Scientist: A leucine in one of the target's helices lies right under the binder's sheet, ringed by side chains from neighbouring strands. The target is the transposon-transfer assisting protein from Stomatobaculum, possibly one domain of it, and the design is an 84-residue minibinder.

The target sequence: MAFSIEERTLIELYSDLESPSLEKVMQNTERNLPAIEDSELVEQLTSLLHKLSALTDADFRKIDFTDIIGY

The starting binder: GEMTLYFGRARVNGRPRNVYVVVDEDEPVWRVAVLDSGDRARIVPVRAESLREAVEEFFLAVGEDVSDEELDDIVAALRRARIR

The two are predicted to dock like this:
Amino acid sequence: MAFSIEERTLIELYSDLESPSLEKVMQNTERNLPAIEDSELVEQLTSLLHKLSALTDADFRKIDFTDIIGY
Amino acid sequence: GEMTLYFGRARVNGRPRNVYVVVDEDEPVWRVAVLDSGDRARIVPVRAESLREAVEEFFLAVGEDVSDEELDDIVAALRRARIR
């Protein structure tokens, strides 16, 4: 399953600092969706949830974030 | 903890940018991400006491000069689209 740069940015933003998990990212995304007024972001997060729901935990741990630069 | 997401679109240094800010209600650390038209993303955890400070600290961390006017525009966009 391929994720765009924007999708991986959102996954990283919703991850726990201590222990990233697929379940937590999905929970954070689901919790925030009803409050979003921007239709483009709603579509992006809805699509992200569908893609995440198809992953195993092993698949989630393989997502590569090295091209997203942090300082 | 529950997270607050801010989202805003603003032009910064002549380029349209998508700005995302996430803060946990119980943490002093903000996570700021900026995506530009070149499909680059930078995510930086910053220490801040306010949304404006978080955005300012991000641009300092990545070494990009941003005017006070641009900072004001970004913050206004983020506040209009606060998601909680």

Colleague: That leucine is target L13. Every structure and outcome we discuss comes from computation, with no laboratory measurement behind it.

Scientist: What does E2→Y do, in the binder's opening loop?

Colleague: It is predicted to strengthen binding. The glutamate only grazes target R31, whereas the tyrosine rests against it and hydrogen bonds to its backbone. A flat ring may suit the long arginine side chain. Binder M3 also gains a backbone hydrogen bond to target N32, though binder Y20 loses target E6. This mutant becomes the best design so far.

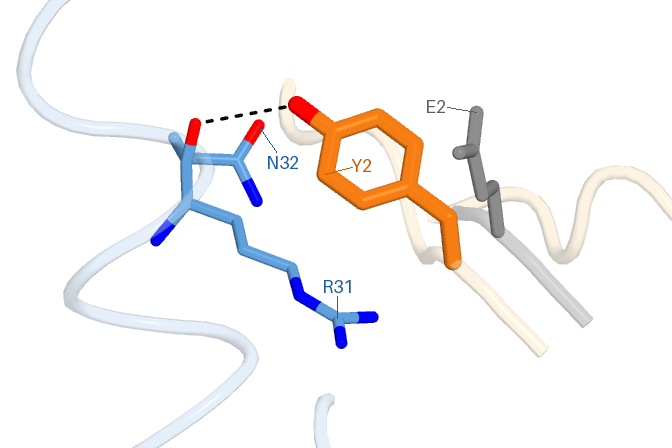
Binder E2→Y beside target R31 and N32, with the old side chain gray, the new one orange and target residues blue. Dashes in these pictures mark polar contacts in a single prediction; the text goes by what most predictions agree on, which may be fewer bonds.

Scientist: And L5→I, in the binder's first strand?

Colleague: That mutant is expected to be a much weaker binder. The leucine reaches target L10, Y14, L41 and L45, and its backbone hydrogen bonds to target N32. Isoleucine keeps only Y14. Branching closer to the backbone may fit this hydrophobic patch poorly in the present design, so the leucine stays.

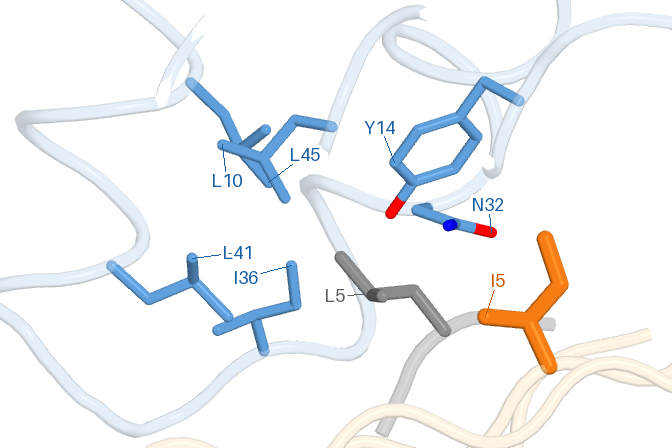
Binder L5→I among target L10, Y14, N32, I36, L41 and L45.

Scientist: What about G1→K at the binder's tip, with V62→I in its first helix?

Colleague: Together they are predicted to destabilize the complex greatly, and neither is kept. Binder K1 gains a backbone hydrogen bond to target R31, but I62 gives up the valine's contact with target Y71, as does binder R42. Y71 meets binder P45 instead. The target's tail may be displaced, though either substitution could be responsible.

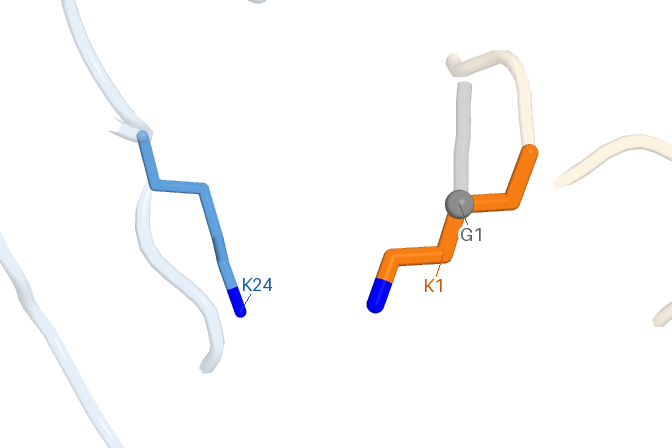
Binder G1→K with target K24.

Scientist: Suppose the binder takes A41→F in its fourth strand and A81→I in its second helix.

Colleague: The pair is predicted to be very harmful and is dropped. Binder A41 nestles against target I5 and I68 and pairs backbones with I69, while binder A81 pairs backbones with target E37 and D38. Such close approaches may leave little room for bulk, but the mutant cannot be placed reliably, so its contacts are unknown.

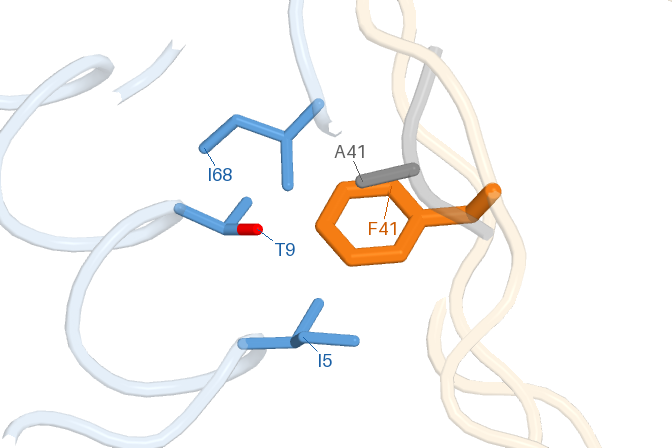
Binder A41→F near target I5, T9 and I68.

Scientist: Back in the binder's opening loop, how does Y2→K fare?

Colleague: Weaker binding is predicted, so tyrosine remains. Lysine just brushes target R31 without bonding to its backbone, and binder M3 loses its hydrogen bond to target N32. Losing the ring and putting a positive charge beside an arginine could both contribute.

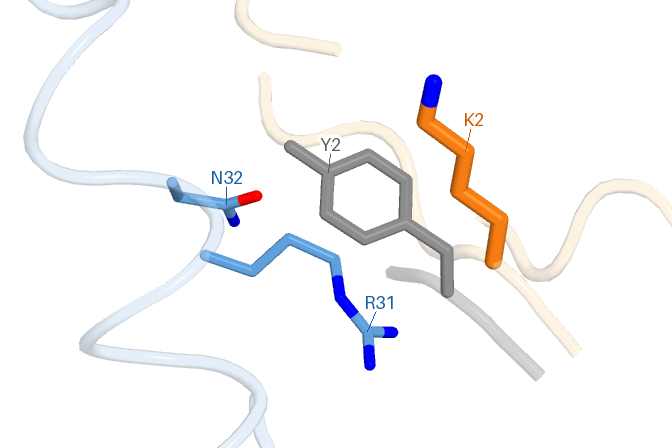
Binder Y2→K beside target R31 and N32.

Scientist: And Y2→G, along with R40→Q in the binder's fourth strand?

Colleague: This is predicted to be deleterious and is set aside. Glycine has no lasting contact with the target, and binder M3 again loses its bond to target N32. Position 40 merely trades a glancing touch on target I69 for one on target I5. The missing ring is a plausible cause, although this mutant does not isolate it.

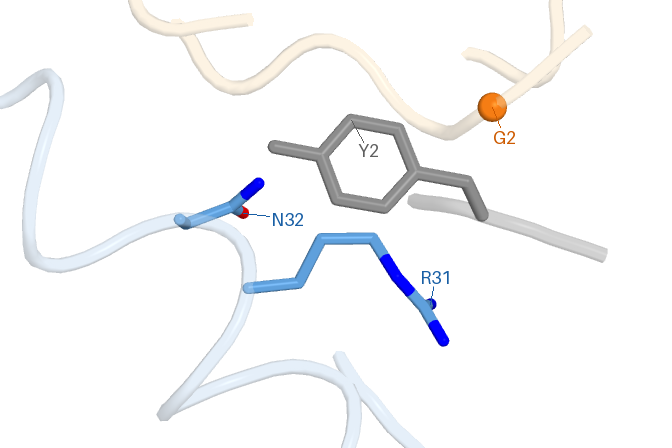
Binder Y2→G beside target R31 and N32.

Scientist: What happens with R84→K, at the binder's C-terminus?

Colleague: It is predicted to be neutral. Arginine lies against target A35 and lysine scarcely reaches it, which suggests that this contact matters little. The best design so far keeps its arginine.

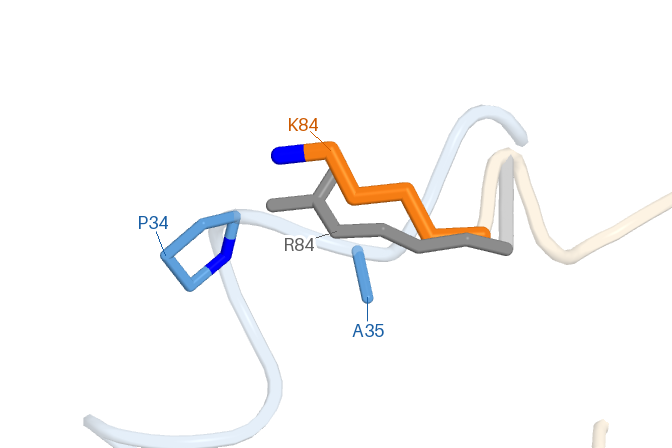
Binder R84→K near target P34 and A35.

Scientist: How about T4→L in the binder's first strand, plus A81→S in its second helix?

Colleague: That mutant is expected to be a much stronger binder, and both substitutions carry forward. The contacts do not explain why. Position 4 still only skims target N32, and serine makes the same backbone hydrogen bonds to target E37 and D38 as alanine. Neither substitution can take the credit alone.

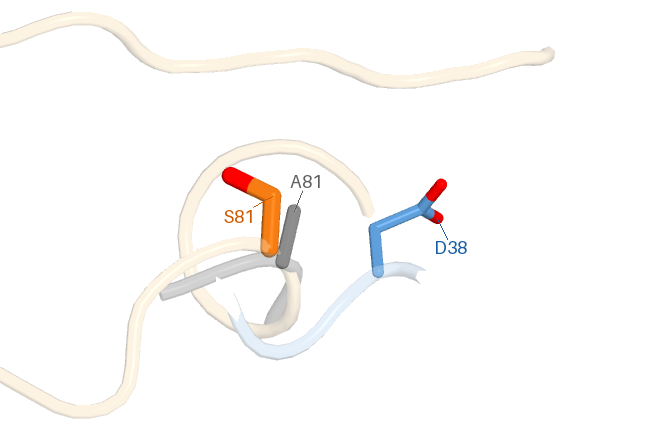
Binder A81→S beside target D38.

Scientist: What of R42→V in the binder's fourth strand, with R82→Y in its closing loop?

Colleague: They are predicted to weaken binding and are not kept. Valine touches target I69 and Y71 just as arginine does. At position 82, a hydrogen bond to target N32 gives way to ring contacts with target A35 and I36. The backbone of binder L5 loses its bond to N32 as well.

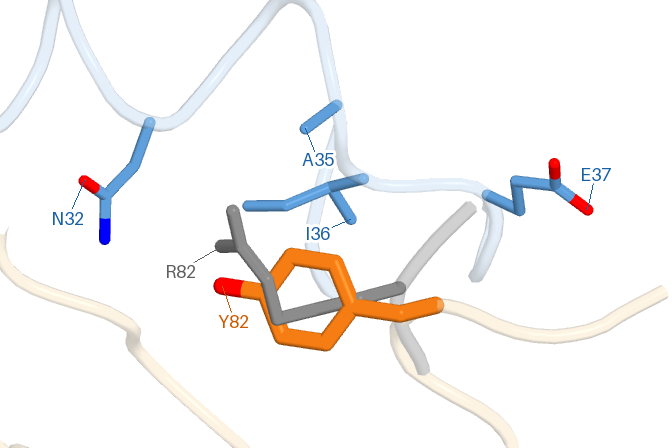
Binder R82→Y, from the double mutant, with target N32, A35, I36 and E37.

Scientist: And binder R82→Y alone?

Colleague: It is predicted to be harmful by itself, so arginine stays. Tyrosine again swaps target N32 for A35 and I36, while binder L5 loses its hydrogen bond to N32 and binder Y2 its bond to target R31. The new packing apparently cannot repay the loss of this polar network.

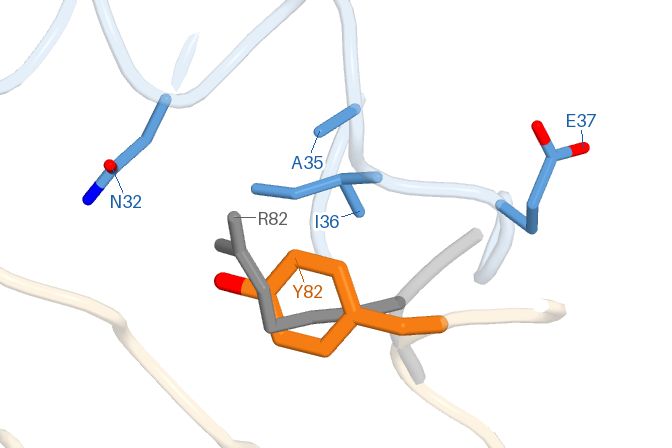
Binder R82→Y with target N32, A35, I36 and E37.

Scientist: What do L5→I and R9→K do together, in the binder's first strand?

Colleague: They are predicted to stabilize the complex, and both enter the best design so far. Lysine preserves the salt bridge to target E40. Isoleucine again gives up target L10, L41 and L45 and keeps Y14, but this time it rests on target N32 and retains the backbone hydrogen bond there. That bond may separate this outcome from that of L5→I alone. Whether the lysine or the inherited T4→L and A81→S make the difference is unresolved.

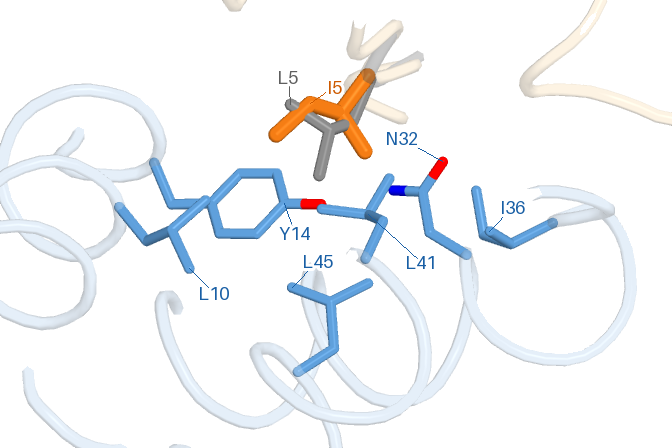
Binder L5→I, from the double mutant, among target L10, Y14, N32, I36, L41 and L45.

Scientist: Now take S81→H in the binder's second helix and R84→V at its end.

Colleague: Binding is predicted to weaken sharply, and both are dropped. Histidine loses the serine's backbone bonds to target E37 and D38, while position 84 has no persistent contact either way. Binder Y2 and I5 also lose their hydrogen bonds to target R31 and N32. The bulky histidine may push this edge of the interface apart.

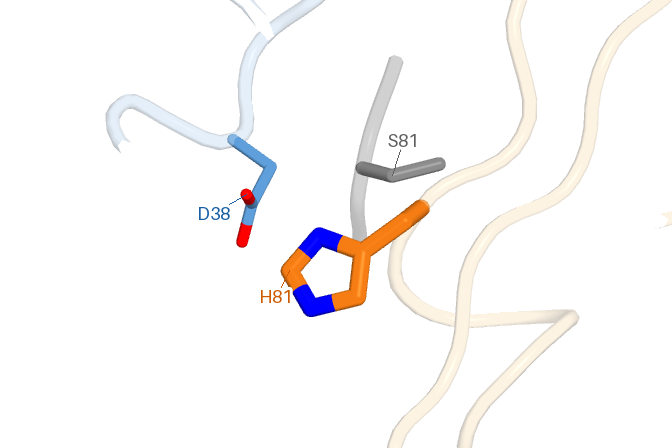
Binder S81→H beside target D38.

Scientist: What about L35→E in the binder's third strand, with V44→Q in its fourth?

Colleague: That pair is predicted to be strongly deleterious and is discarded. Binder L35 covers target I5, E6 and T9, and binder V44 lies against target Y71. The mutant has no trustworthy modelled arrangement. Presumably polar groups suit these spots poorly, especially a glutamate beside target E6, but the two effects cannot be separated.

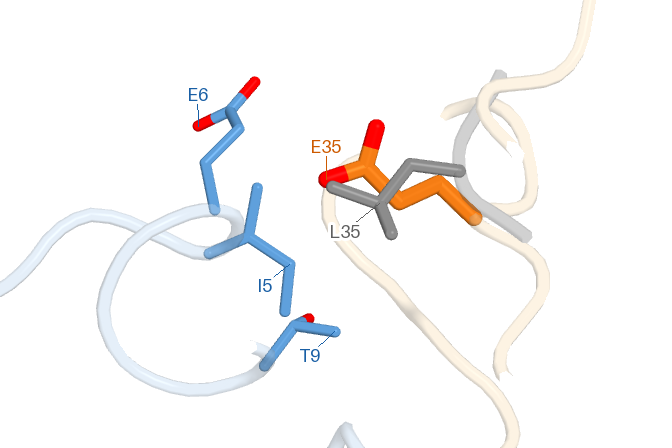
Binder L35→E near target I5, E6 and T9.

Scientist: And S81→I on its own, in the binder's second helix?

Colleague: A far weaker binder is expected, so serine stays. As with histidine, the backbone bonds to target E37 and D38 vanish. Binder Y2 leaves target R31, and binder I5 loses its bond to target N32. Alanine and serine both allow the backbones to pair, so small size seems to be what position 81 needs.

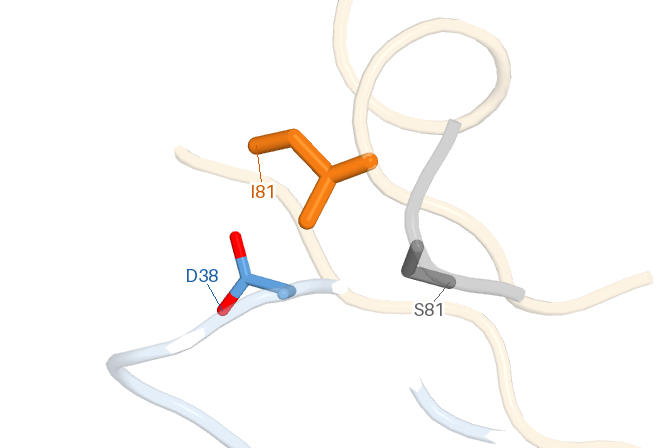
Binder S81→I beside target D38.

Scientist: How does the binder fare with its own R31→W, in the third strand, and I83→L in the closing loop?

Colleague: The complex is predicted to be greatly destabilized, and neither is kept. Binder R31 hydrogen bonds to the backbone of target E12, L13 and S15, at a helix end where exposed carbonyls generally welcome a positive donor. Tryptophan only leans on target L17. Leucine preserves position 83's contacts with target A35 and E37, so the lost arginine is the likelier cause, though it is not isolated.

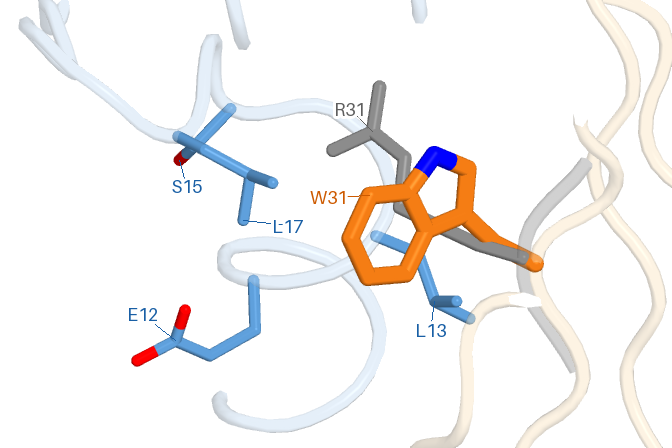
Binder R31→W with target E12, L13, S15 and L17.

Scientist: What about F7→M in the binder's first strand, with I83→V in its closing loop?

Colleague: The combination is predicted to be harmful and is not adopted. Phenylalanine spans target D38, E40 and L41, whereas methionine misses D38. Valine keeps the isoleucine's contacts with target A35 and E37. The broad ring may cover this surface better, but a cost from valine cannot be excluded.

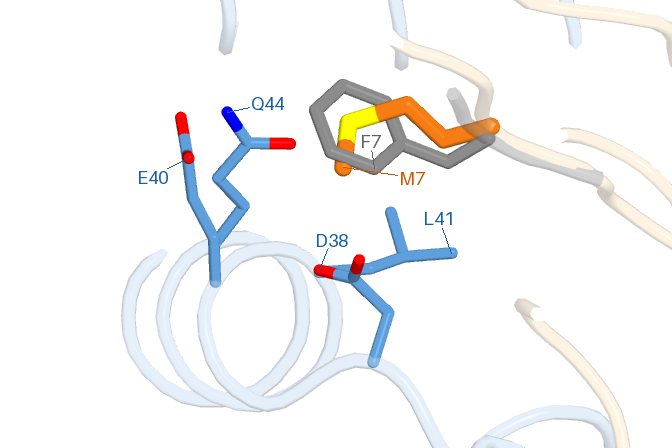
Binder F7→M with target D38, E40, L41 and Q44.

Scientist: Which design comes out best overall?

Colleague: The one carrying E2→Y, T4→L, L5→I, R9→K and A81→S, which is predicted to bind much more strongly than the starting design and has a confidently modelled interface.

Its sequence: GYMLIYFGKARVNGRPRNVYVVVDEDEPVWRVAVLDSGDRARIVPVRAESLREAVEEFFLAVGEDVSDEELDDIVAALRRSRIR

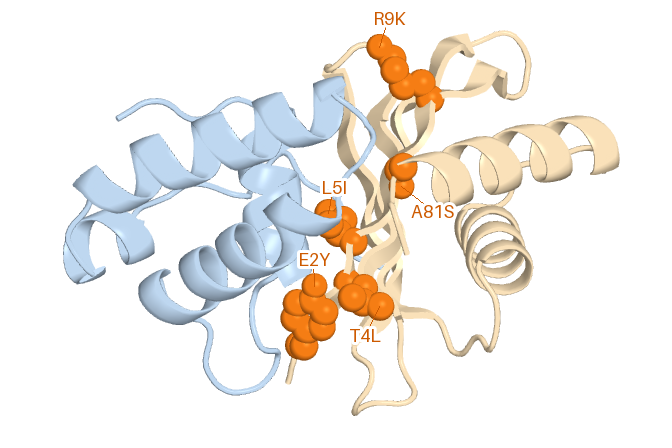
The whole final complex, with the target pale blue, the binder pale orange and side chains that differ from the start as orange spheres.

Scientist: So what does this target want from a binder?

Colleague: The predictions favor tyrosine at binder position 2, against target R31, and arginine at 82, reaching target N32. They favor a small residue such as serine at 81, where the backbone pairs with target E37 and D38. Single substitutions support all three. Binder position 5 suits a hydrophobic side chain on target Y14, with leucine or isoleucine depending on its surroundings and, apparently, on keeping the backbone bond to N32.

Paired substitutions point less firmly to binder R31 at the target's helix end, binder F7 over target L41, and a positive charge at binder position 9 facing target E40. They also suggest keeping binder L35 and the small A41 against target I5, and binder V44 and V62 against target Y71. Binder Y20, V22 and A33 cover target L13, though no mutant varies them.

The predictions disfavor bulk at binder position 81, trading an arginine's hydrogen bonds for ring contacts, and probably polar side chains at binder positions 35 and 44.